Scientist: How does a binder cover a surface where greasy side chains lie among acidic ones, when burying a charge without a partner is costly? That is the problem on this death domain-containing protein from Amphimedon queenslandica.

The target sequence is: MSTVRRRVFLLGINQLRLVRDVLKESNFIDAKWFDLGVELDLPYPQLKNIEDTYVNNPSRCLRECLSLWLTSANNCTWESLASALERMNQKPAATYGVPFESKLKL

The starting minibinder, 72 residues long, is: QEEEEVEQIEILLRFLPRRVSFGQLRRIFNIFVRNAPRRVRRILLRKRPPIFAAFARARAANGAEEEEEEEQ

Folding the sequences together gives this model.
Amino acid sequence: MSTVRRRVFLLGINQLRLVRDVLKESNFIDAKWFDLGVELDLPYPQLKNIEDTYVNNPSRCLRECLSLWLTSANNCTWESLASALERMNQKPAATYGVPFESKLKL
Amino acid sequence: QEEEEVEQIEILLRFLPRRVSFGQLRRIFNIFVRNAPRRVRRILLRKRPPIFAAFARARAANGAEEEEEEEQ
Repeated sequence: MSTVRRRVFLLGINQLRLVRDVLKESNFIDAKWFDLGVELDLPYPQLKNIEDTYVNNPSRCLRECLSLWLTSANNCTWESLASALERMNQKPAATYGVPFESKLKL
Repeated sequence: QEEEEVEQIEILLRFLPRRVSFGQLRRIFNIFVRNAPRRVRRILLRKRPPIFAAFARARAANGAEEEEEEEQ
């Protein structure tokens, strides 16, 4: 069937808890929240504000970072999150020519 | 929209082999199922076998890559 559903499924703030739960089960380290924000292309000044506001609470910083992403970014998709996580785990140079470009189903 | 949501979830799960065990994959899959609307849940459950099979294949490929350095 050629029923075309546009790729319009975007995560929003209503999925914040879901995203947090998935990250928790993925062994995400809350202290790495700033790096995640950078890989999600969030504005540095806003990441810095979060850092300065919740210095002793990395879990809260992560929550605020994800809230910022879900409310301000244009491509809040599971694909974007997955790509950001992958970049955090690997220097892009080390993943040269890997299945990324051959994986067009994304 | 339900079909697109499932496709996005599948994409995320295919990126996980470097980060999680099979046990964790199962828990993450169940998080998606638990939080999904009924139609999305039904589609996810139908696709579970191929999703988990793809995960196993990707882990085998990753294991071959990482055995040389880190374990020492």

Colleague: The structures and outcomes here all come from prediction, and nothing is measured. At the start, the binder's first helix lies along target F9, W78, A82 and E86, while its second meets target L18, V22, E25 and S26.

Scientist: What does L12K do in the binder's first helix?

Colleague: Predicted affinity decreases sharply. L12 rests against target W78 and A82, and with lysine there the binder has no reliable placement. The likely cause is a charge brought into a nonpolar spot.

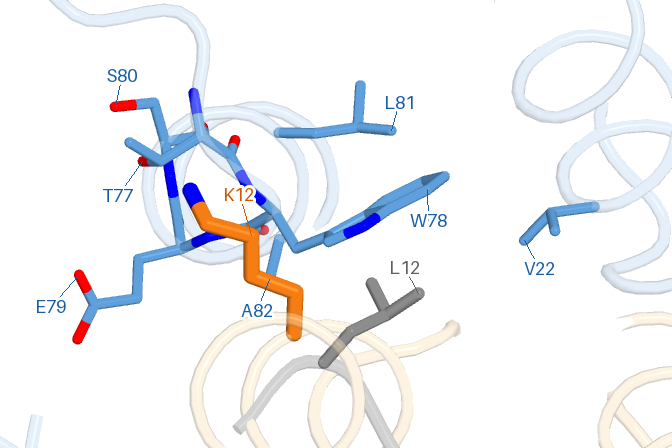
L12K laid onto the earlier pose near target W78 and A82, with the old side chain gray, the new one orange and target residues blue. Throughout, dashed lines are the polar contacts of just the one model drawn; only those that persist from model to model count as bonds in the text.

Scientist: And Q1E, at the binder's tip?

Colleague: The score is essentially unchanged, so the starting design stays. Q1 only grazes target R5, and glutamate finds no lasting contact despite its opposite charge.

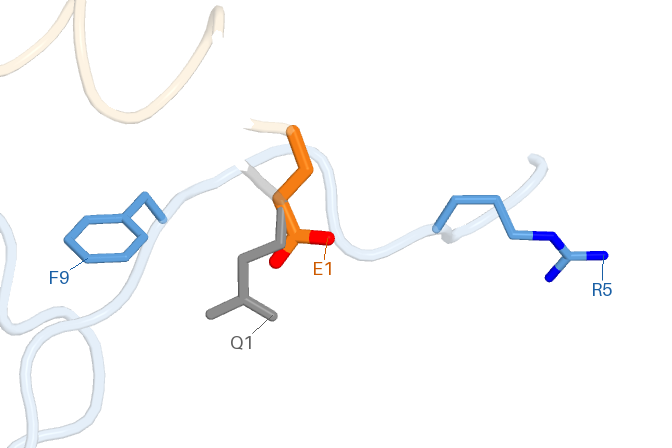
Q1E with target R5 and F9.

Scientist: What about I28R and I31L in the second helix?

Colleague: That candidate is predicted to bind far worse. I28 normally sits against target E25 and S26, and I31 against D21 and E25, but now no dependable complex emerges. Arginine may be too long and polar for that space, even beside acids, although the two changes aren't separated here.

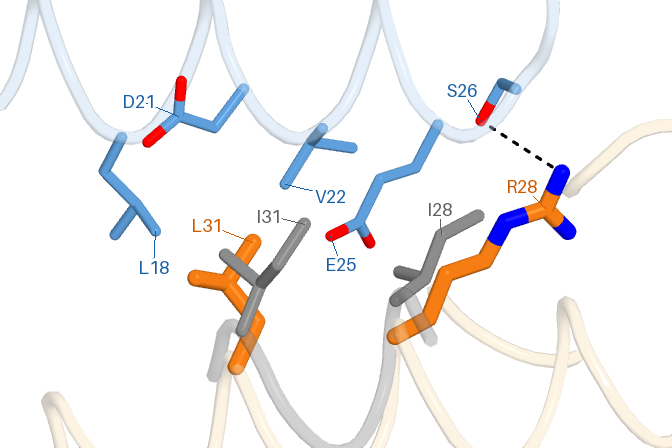
I28R and I31L with target D21, V22, E25 and S26.

Scientist: How do Q8K, L12M, Q24W and I28N fare together?

Colleague: They are far inferior by the score, and the binding position becomes uncertain. Binder Q8 ordinarily hydrogen-bonds to the backbone of target W78, and Q24 to target N27 and the E25 backbone. Both amides are replaced while the packing at binder positions 12 and 28 is altered, so there are several possible causes.

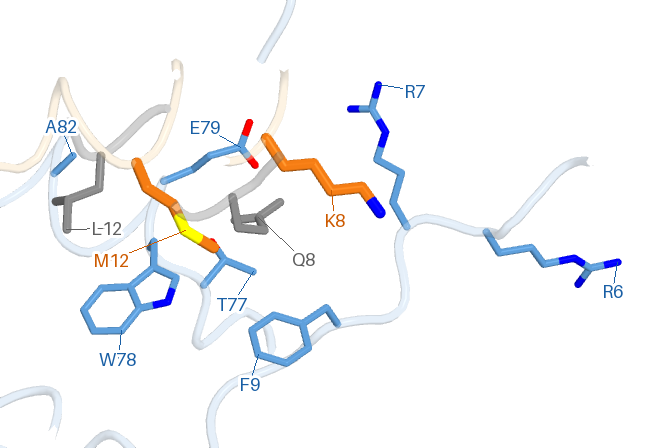
Q8K and L12M laid onto the earlier pose near target F9, W78 and A82.

Scientist: What happens with R14H, R27E and I28L?

Colleague: The modelled interaction gets much weaker, with no convincing bound arrangement. Binder R27 forms a salt bridge with target E25, so glutamate plausibly turns attraction into repulsion. R14 has no steady partner to lose, but reshaping I28 against target E25 and S26 could also matter.

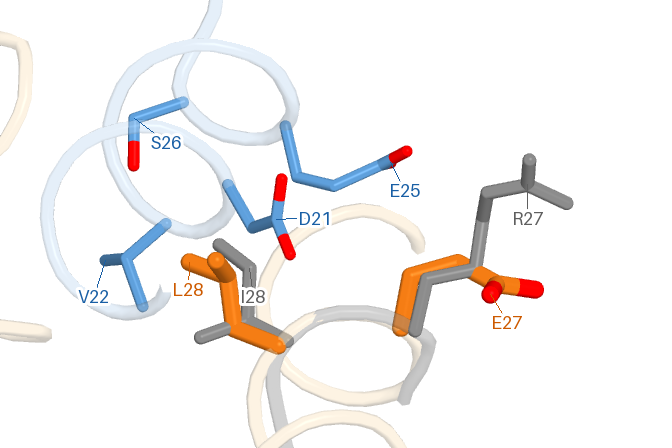
R27E and I28L laid onto the earlier pose near target E25 and S26.

Scientist: And E5D, F15M and E65W?

Colleague: Predicted affinity decreases greatly. In the first helix, M15 keeps target A82 but loses the ring's contact with E86. D5 gains a hydrogen bond to the backbone of target F9, yet binder E4, Q8 and R19 lose contacts with target F9, T77 and N27, respectively. Position 65 stays off the interface. A new hydrogen bond evidently needn't mean a net gain.

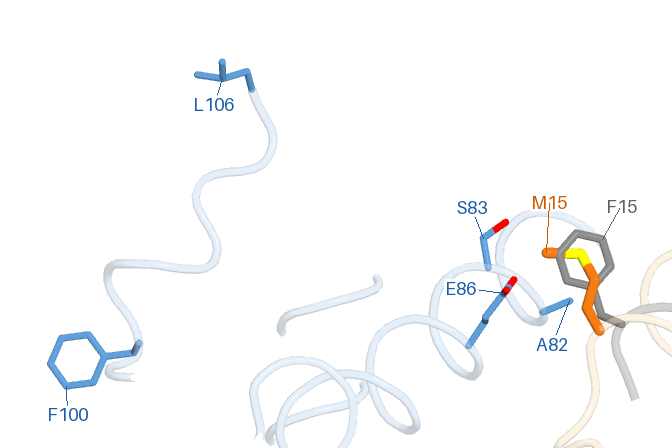
F15M with target A82, S83 and E86.

Scientist: Suppose the changes are R19L, I31H and N35E?

Colleague: The candidate is far inferior by the score and can't be placed reliably. In the loop between the helices, binder R19 hydrogen-bonds to target N89 and, through its backbone, to N27. Leucine has no polar side chain to offer there. The other changes bring polarity to the packing at position 31 and a charge beside target L18, and either might hurt.

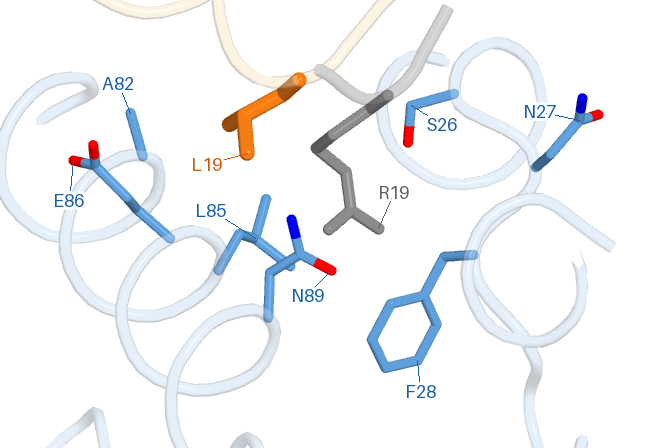
R19L with target N27, E86 and N89.

Scientist: What of E5A, I11V, R14K and R27V?

Colleague: It is predicted to bind worse. V27 still touches target E25 but cannot form the salt bridge, A5 lets go of target F9, and V11 meets target W78 instead of E79. Position 14 remains unengaged. The binder shifts, and its Q8 loses target T77 and W78, suggesting that the smaller side chains seat it differently.

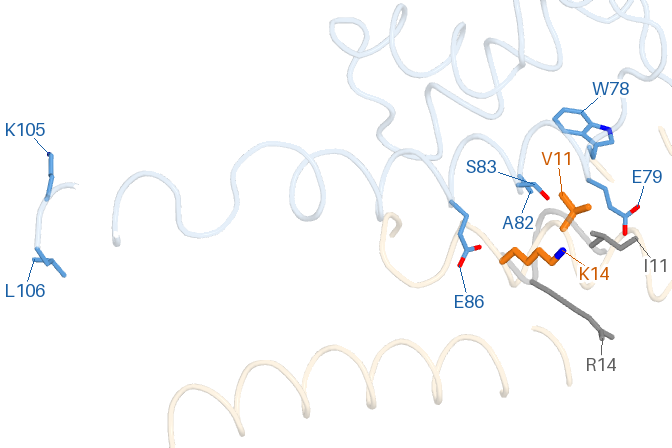
I11V and R14K with target W78, E79 and E86.

Scientist: How about L12F alone?

Colleague: Predicted affinity increases, making this the best design so far. Phenylalanine keeps leucine's contacts with target W78 and A82 and also reaches V22, L81 and L85. The larger ring appears to fill a hydrophobic pocket that leucine only partly occupies, which also fits the result for lysine.

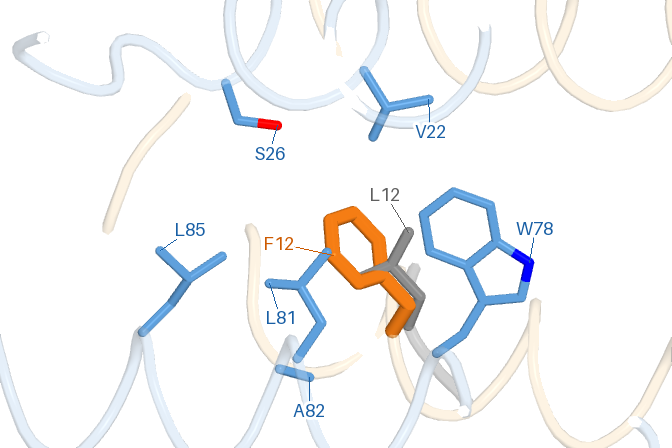
L12F with target V22, W78, L81, A82 and L85.

Scientist: On that background, what do F15Y and A64L do?

Colleague: The modelled interaction gets stronger, and both are kept. Y15 lies against target E86, where phenylalanine touches both A82 and E86, and loop position 64 has no steady contact either way. These contacts don't explain the gain.

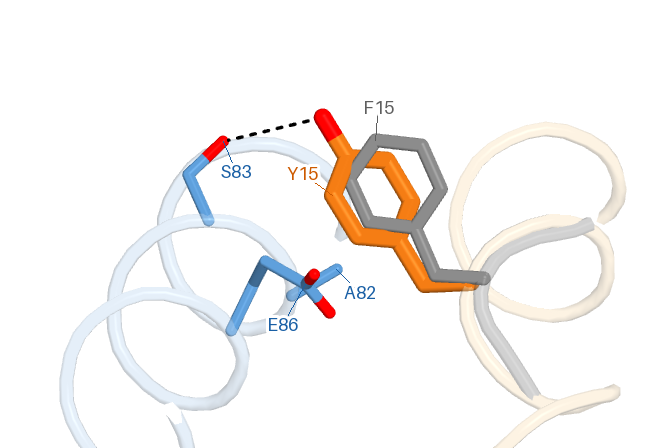
F15Y near target A82 and E86, with the old binder laid onto the new pose.

Scientist: And Q24N in the second helix?

Colleague: Predicted affinity stays about level, and Q24 is retained. The shorter amide only brushes target E25 and N27, giving up glutamine's hydrogen bonds. Binder R19 gains one to target N89, which may compensate.

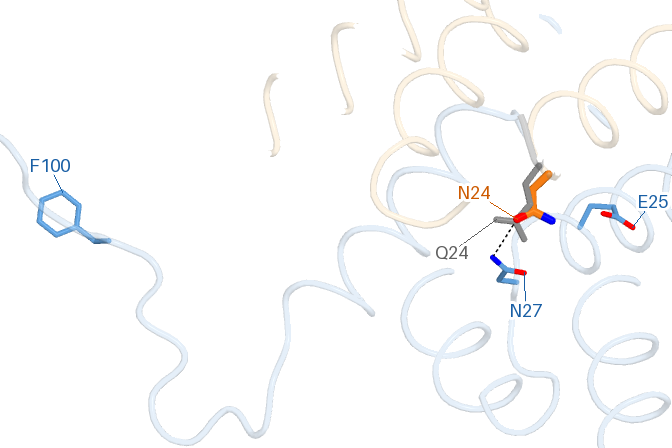
Q24N with target E25 and N27.

Scientist: What about Q24I with L64H?

Colleague: That pair is inferior by the score. Isoleucine also gives up the hydrogen bonds, and now binder R19 and V20 lose their hold on target N27 and S26, although Y15 gains target S83. H64 makes no steady contact. Since asparagine is tolerated, the loosened loop may matter more than the bonds at 24, but L64H could contribute.

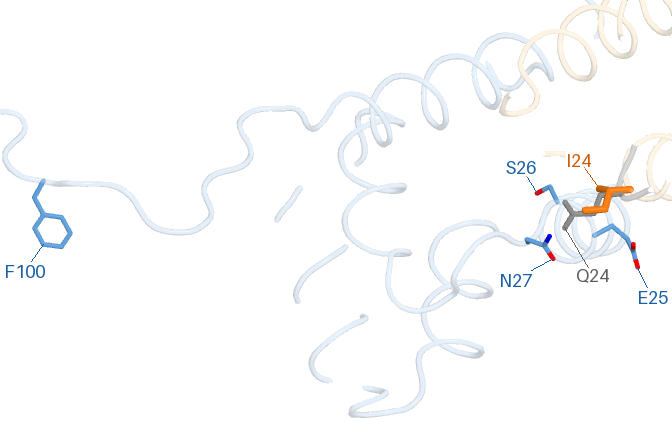
Q24I with target E25, S26 and N27.

Scientist: How do E5D and N35V compare?

Colleague: They are predicted to bind much worse. D5 still meets target F9, and V35 still meets target L18. The binder shifts and its Q8 loses target T77, but the contacts hardly account for so large a drop.

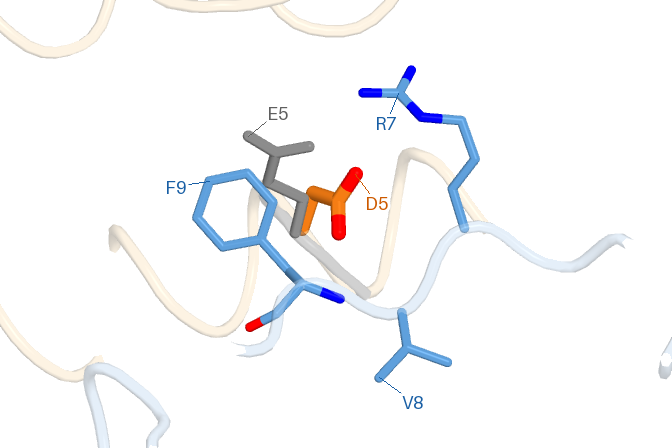
E5D near target R7, V8 and F9, with the old binder laid onto the new pose.

Scientist: What comes of Y15V, L16H, R27Y and I31Y?

Colleague: The modelled interaction gets far weaker, leaving no trustworthy pose. The candidate removes the ring beside target E86 and the charge paired with E25. It also puts histidine near target S26 and a bulky ring where I31 meets target D21 and E25. Lost contacts and crowding are both plausible.

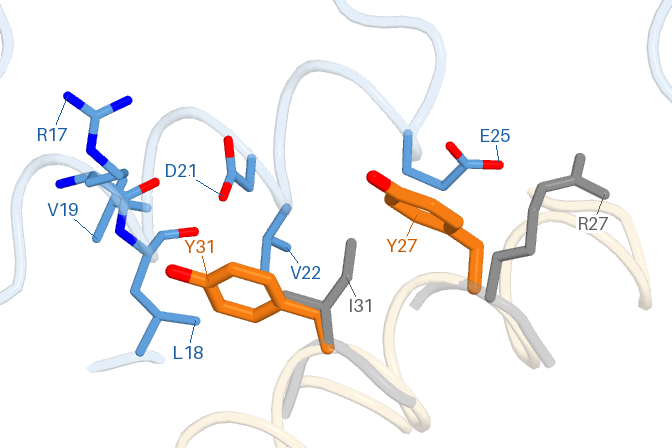
R27Y and I31Y laid onto the earlier pose near target D21, V22 and E25.

Scientist: And Q1S, E4A and P17M?

Colleague: This candidate is superior by the score, so all three carry forward. A4 settles against target F9, which glutamate only skims, while S1 and M17 have no steady partners. Binder I28 gains target V22 and F32 gains L18, though R19 loses its backbone bond to target N27. Alanine and methionine both suit helices, so a better-formed first helix is one possible reason.

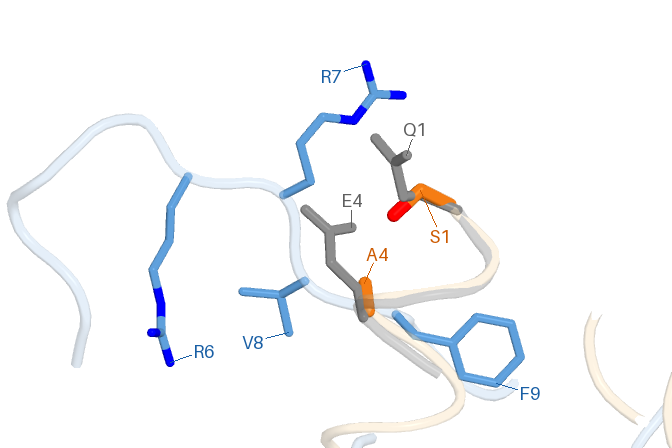
Q1S and E4A with target R7, V8 and F9.

Scientist: What happens with E5D, R19F and R27Y?

Colleague: Predicted affinity decreases steeply. Y27 touches target E25 without the salt bridge, and F19 makes only glancing contact. D5 hydrogen-bonds to the backbone of target V8 and F9, and the shifted binder gains packing there, but its A4, I31 and F32 lose target F9, E25 and L18, respectively. It seems a poor trade.

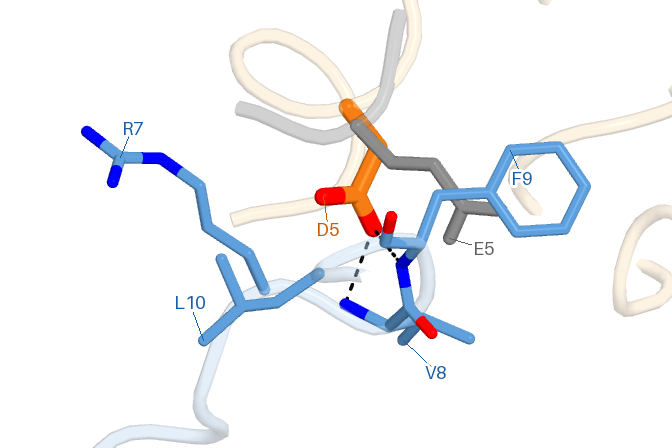
E5D near target V8 and F9, with the old binder laid onto the new pose.

Scientist: How about I9N, R18P, I31L and N62L?

Colleague: It is predicted to bind better and becomes the best design so far. N9 hydrogen-bonds to target W78, which isoleucine scarcely reaches. L31 keeps target D21 and exchanges E25 for V22, a more natural partner for leucine. Binder positions 18 and 62 have no steady contacts before or after. No single change earns the credit, but I31L's presence here points toward I28R as the trouble in their earlier pairing.

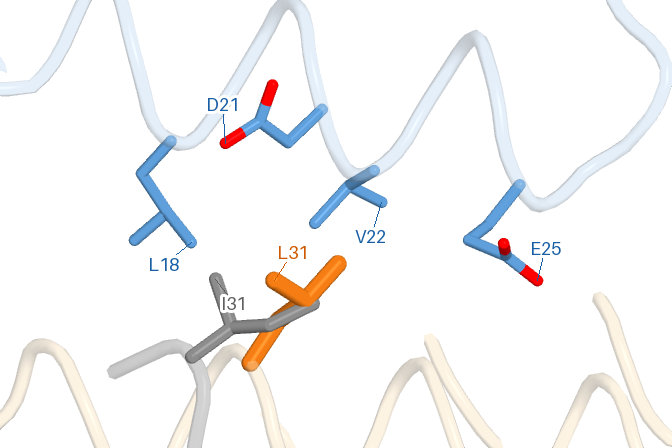
I31L with target D21, V22 and E25.

Scientist: And E5I?

Colleague: The modelled interaction is about as strong as before, so E5 stays. Isoleucine touches target V8 as well as F9, and binder Q8 gains a hydrogen bond to target E79, but binder A4 loses target V8. The gains and the loss may cancel.

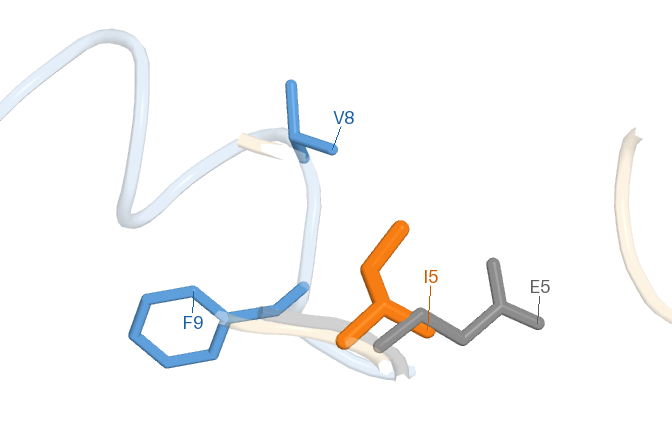
E5I with target V8 and F9.

Scientist: Which design is best overall?

Colleague: The one carrying Q1S, E4A, I9N, L12F, F15Y, P17M, R18P, I31L, N62L and A64L. It is far superior to the start by the score, and its interface is predicted with confidence.

Its sequence is: SEEAEVEQNEIFLRYLMPRVSFGQLRRIFNLFVRNAPRRVRRILLRKRPPIFAAFARARAALGLEEEEEEEQ

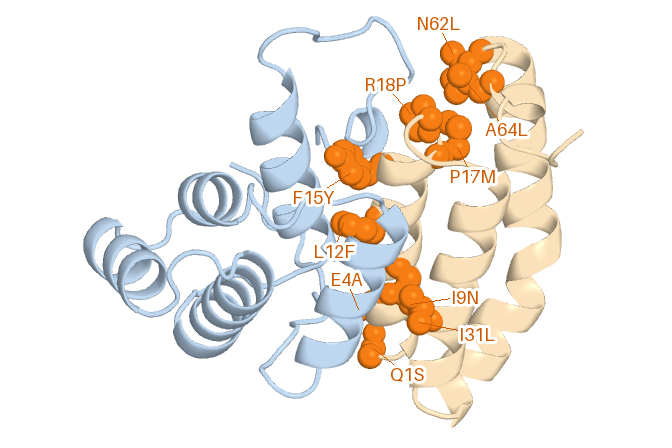
The final complex, with the target pale blue, the binder pale orange and side chains that differ from the start as orange spheres.

Scientist: So what does this target want from a binder?

Colleague: The predictions favor a hydrophobic center with polar partners around it. The clearest case is phenylalanine at binder position 12, among target V22, W78, L81, A82 and L85. Nonpolar I28, L31 and F32 on the binder cover target V22 and its neighbors, and an aromatic ring at 15 lies over target A82, L85 and E86.

Around that center, they favor arginine at 27 for target E25, amides at 8 and 9 for hydrogen bonds to target W78, and a small residue at 4 against target F9. These preferences are less certain because they come from combined changes. Binder position 24 accepts either glutamine or asparagine, and position 5 either glutamate or isoleucine.

The predictions argue most directly against lysine at 12. More tentatively, they disfavor a polar residue at 28, losing the ring at 15 or the positive charge at 27, and aspartate at 5, each of which appears only in combinations predicted to bind worse.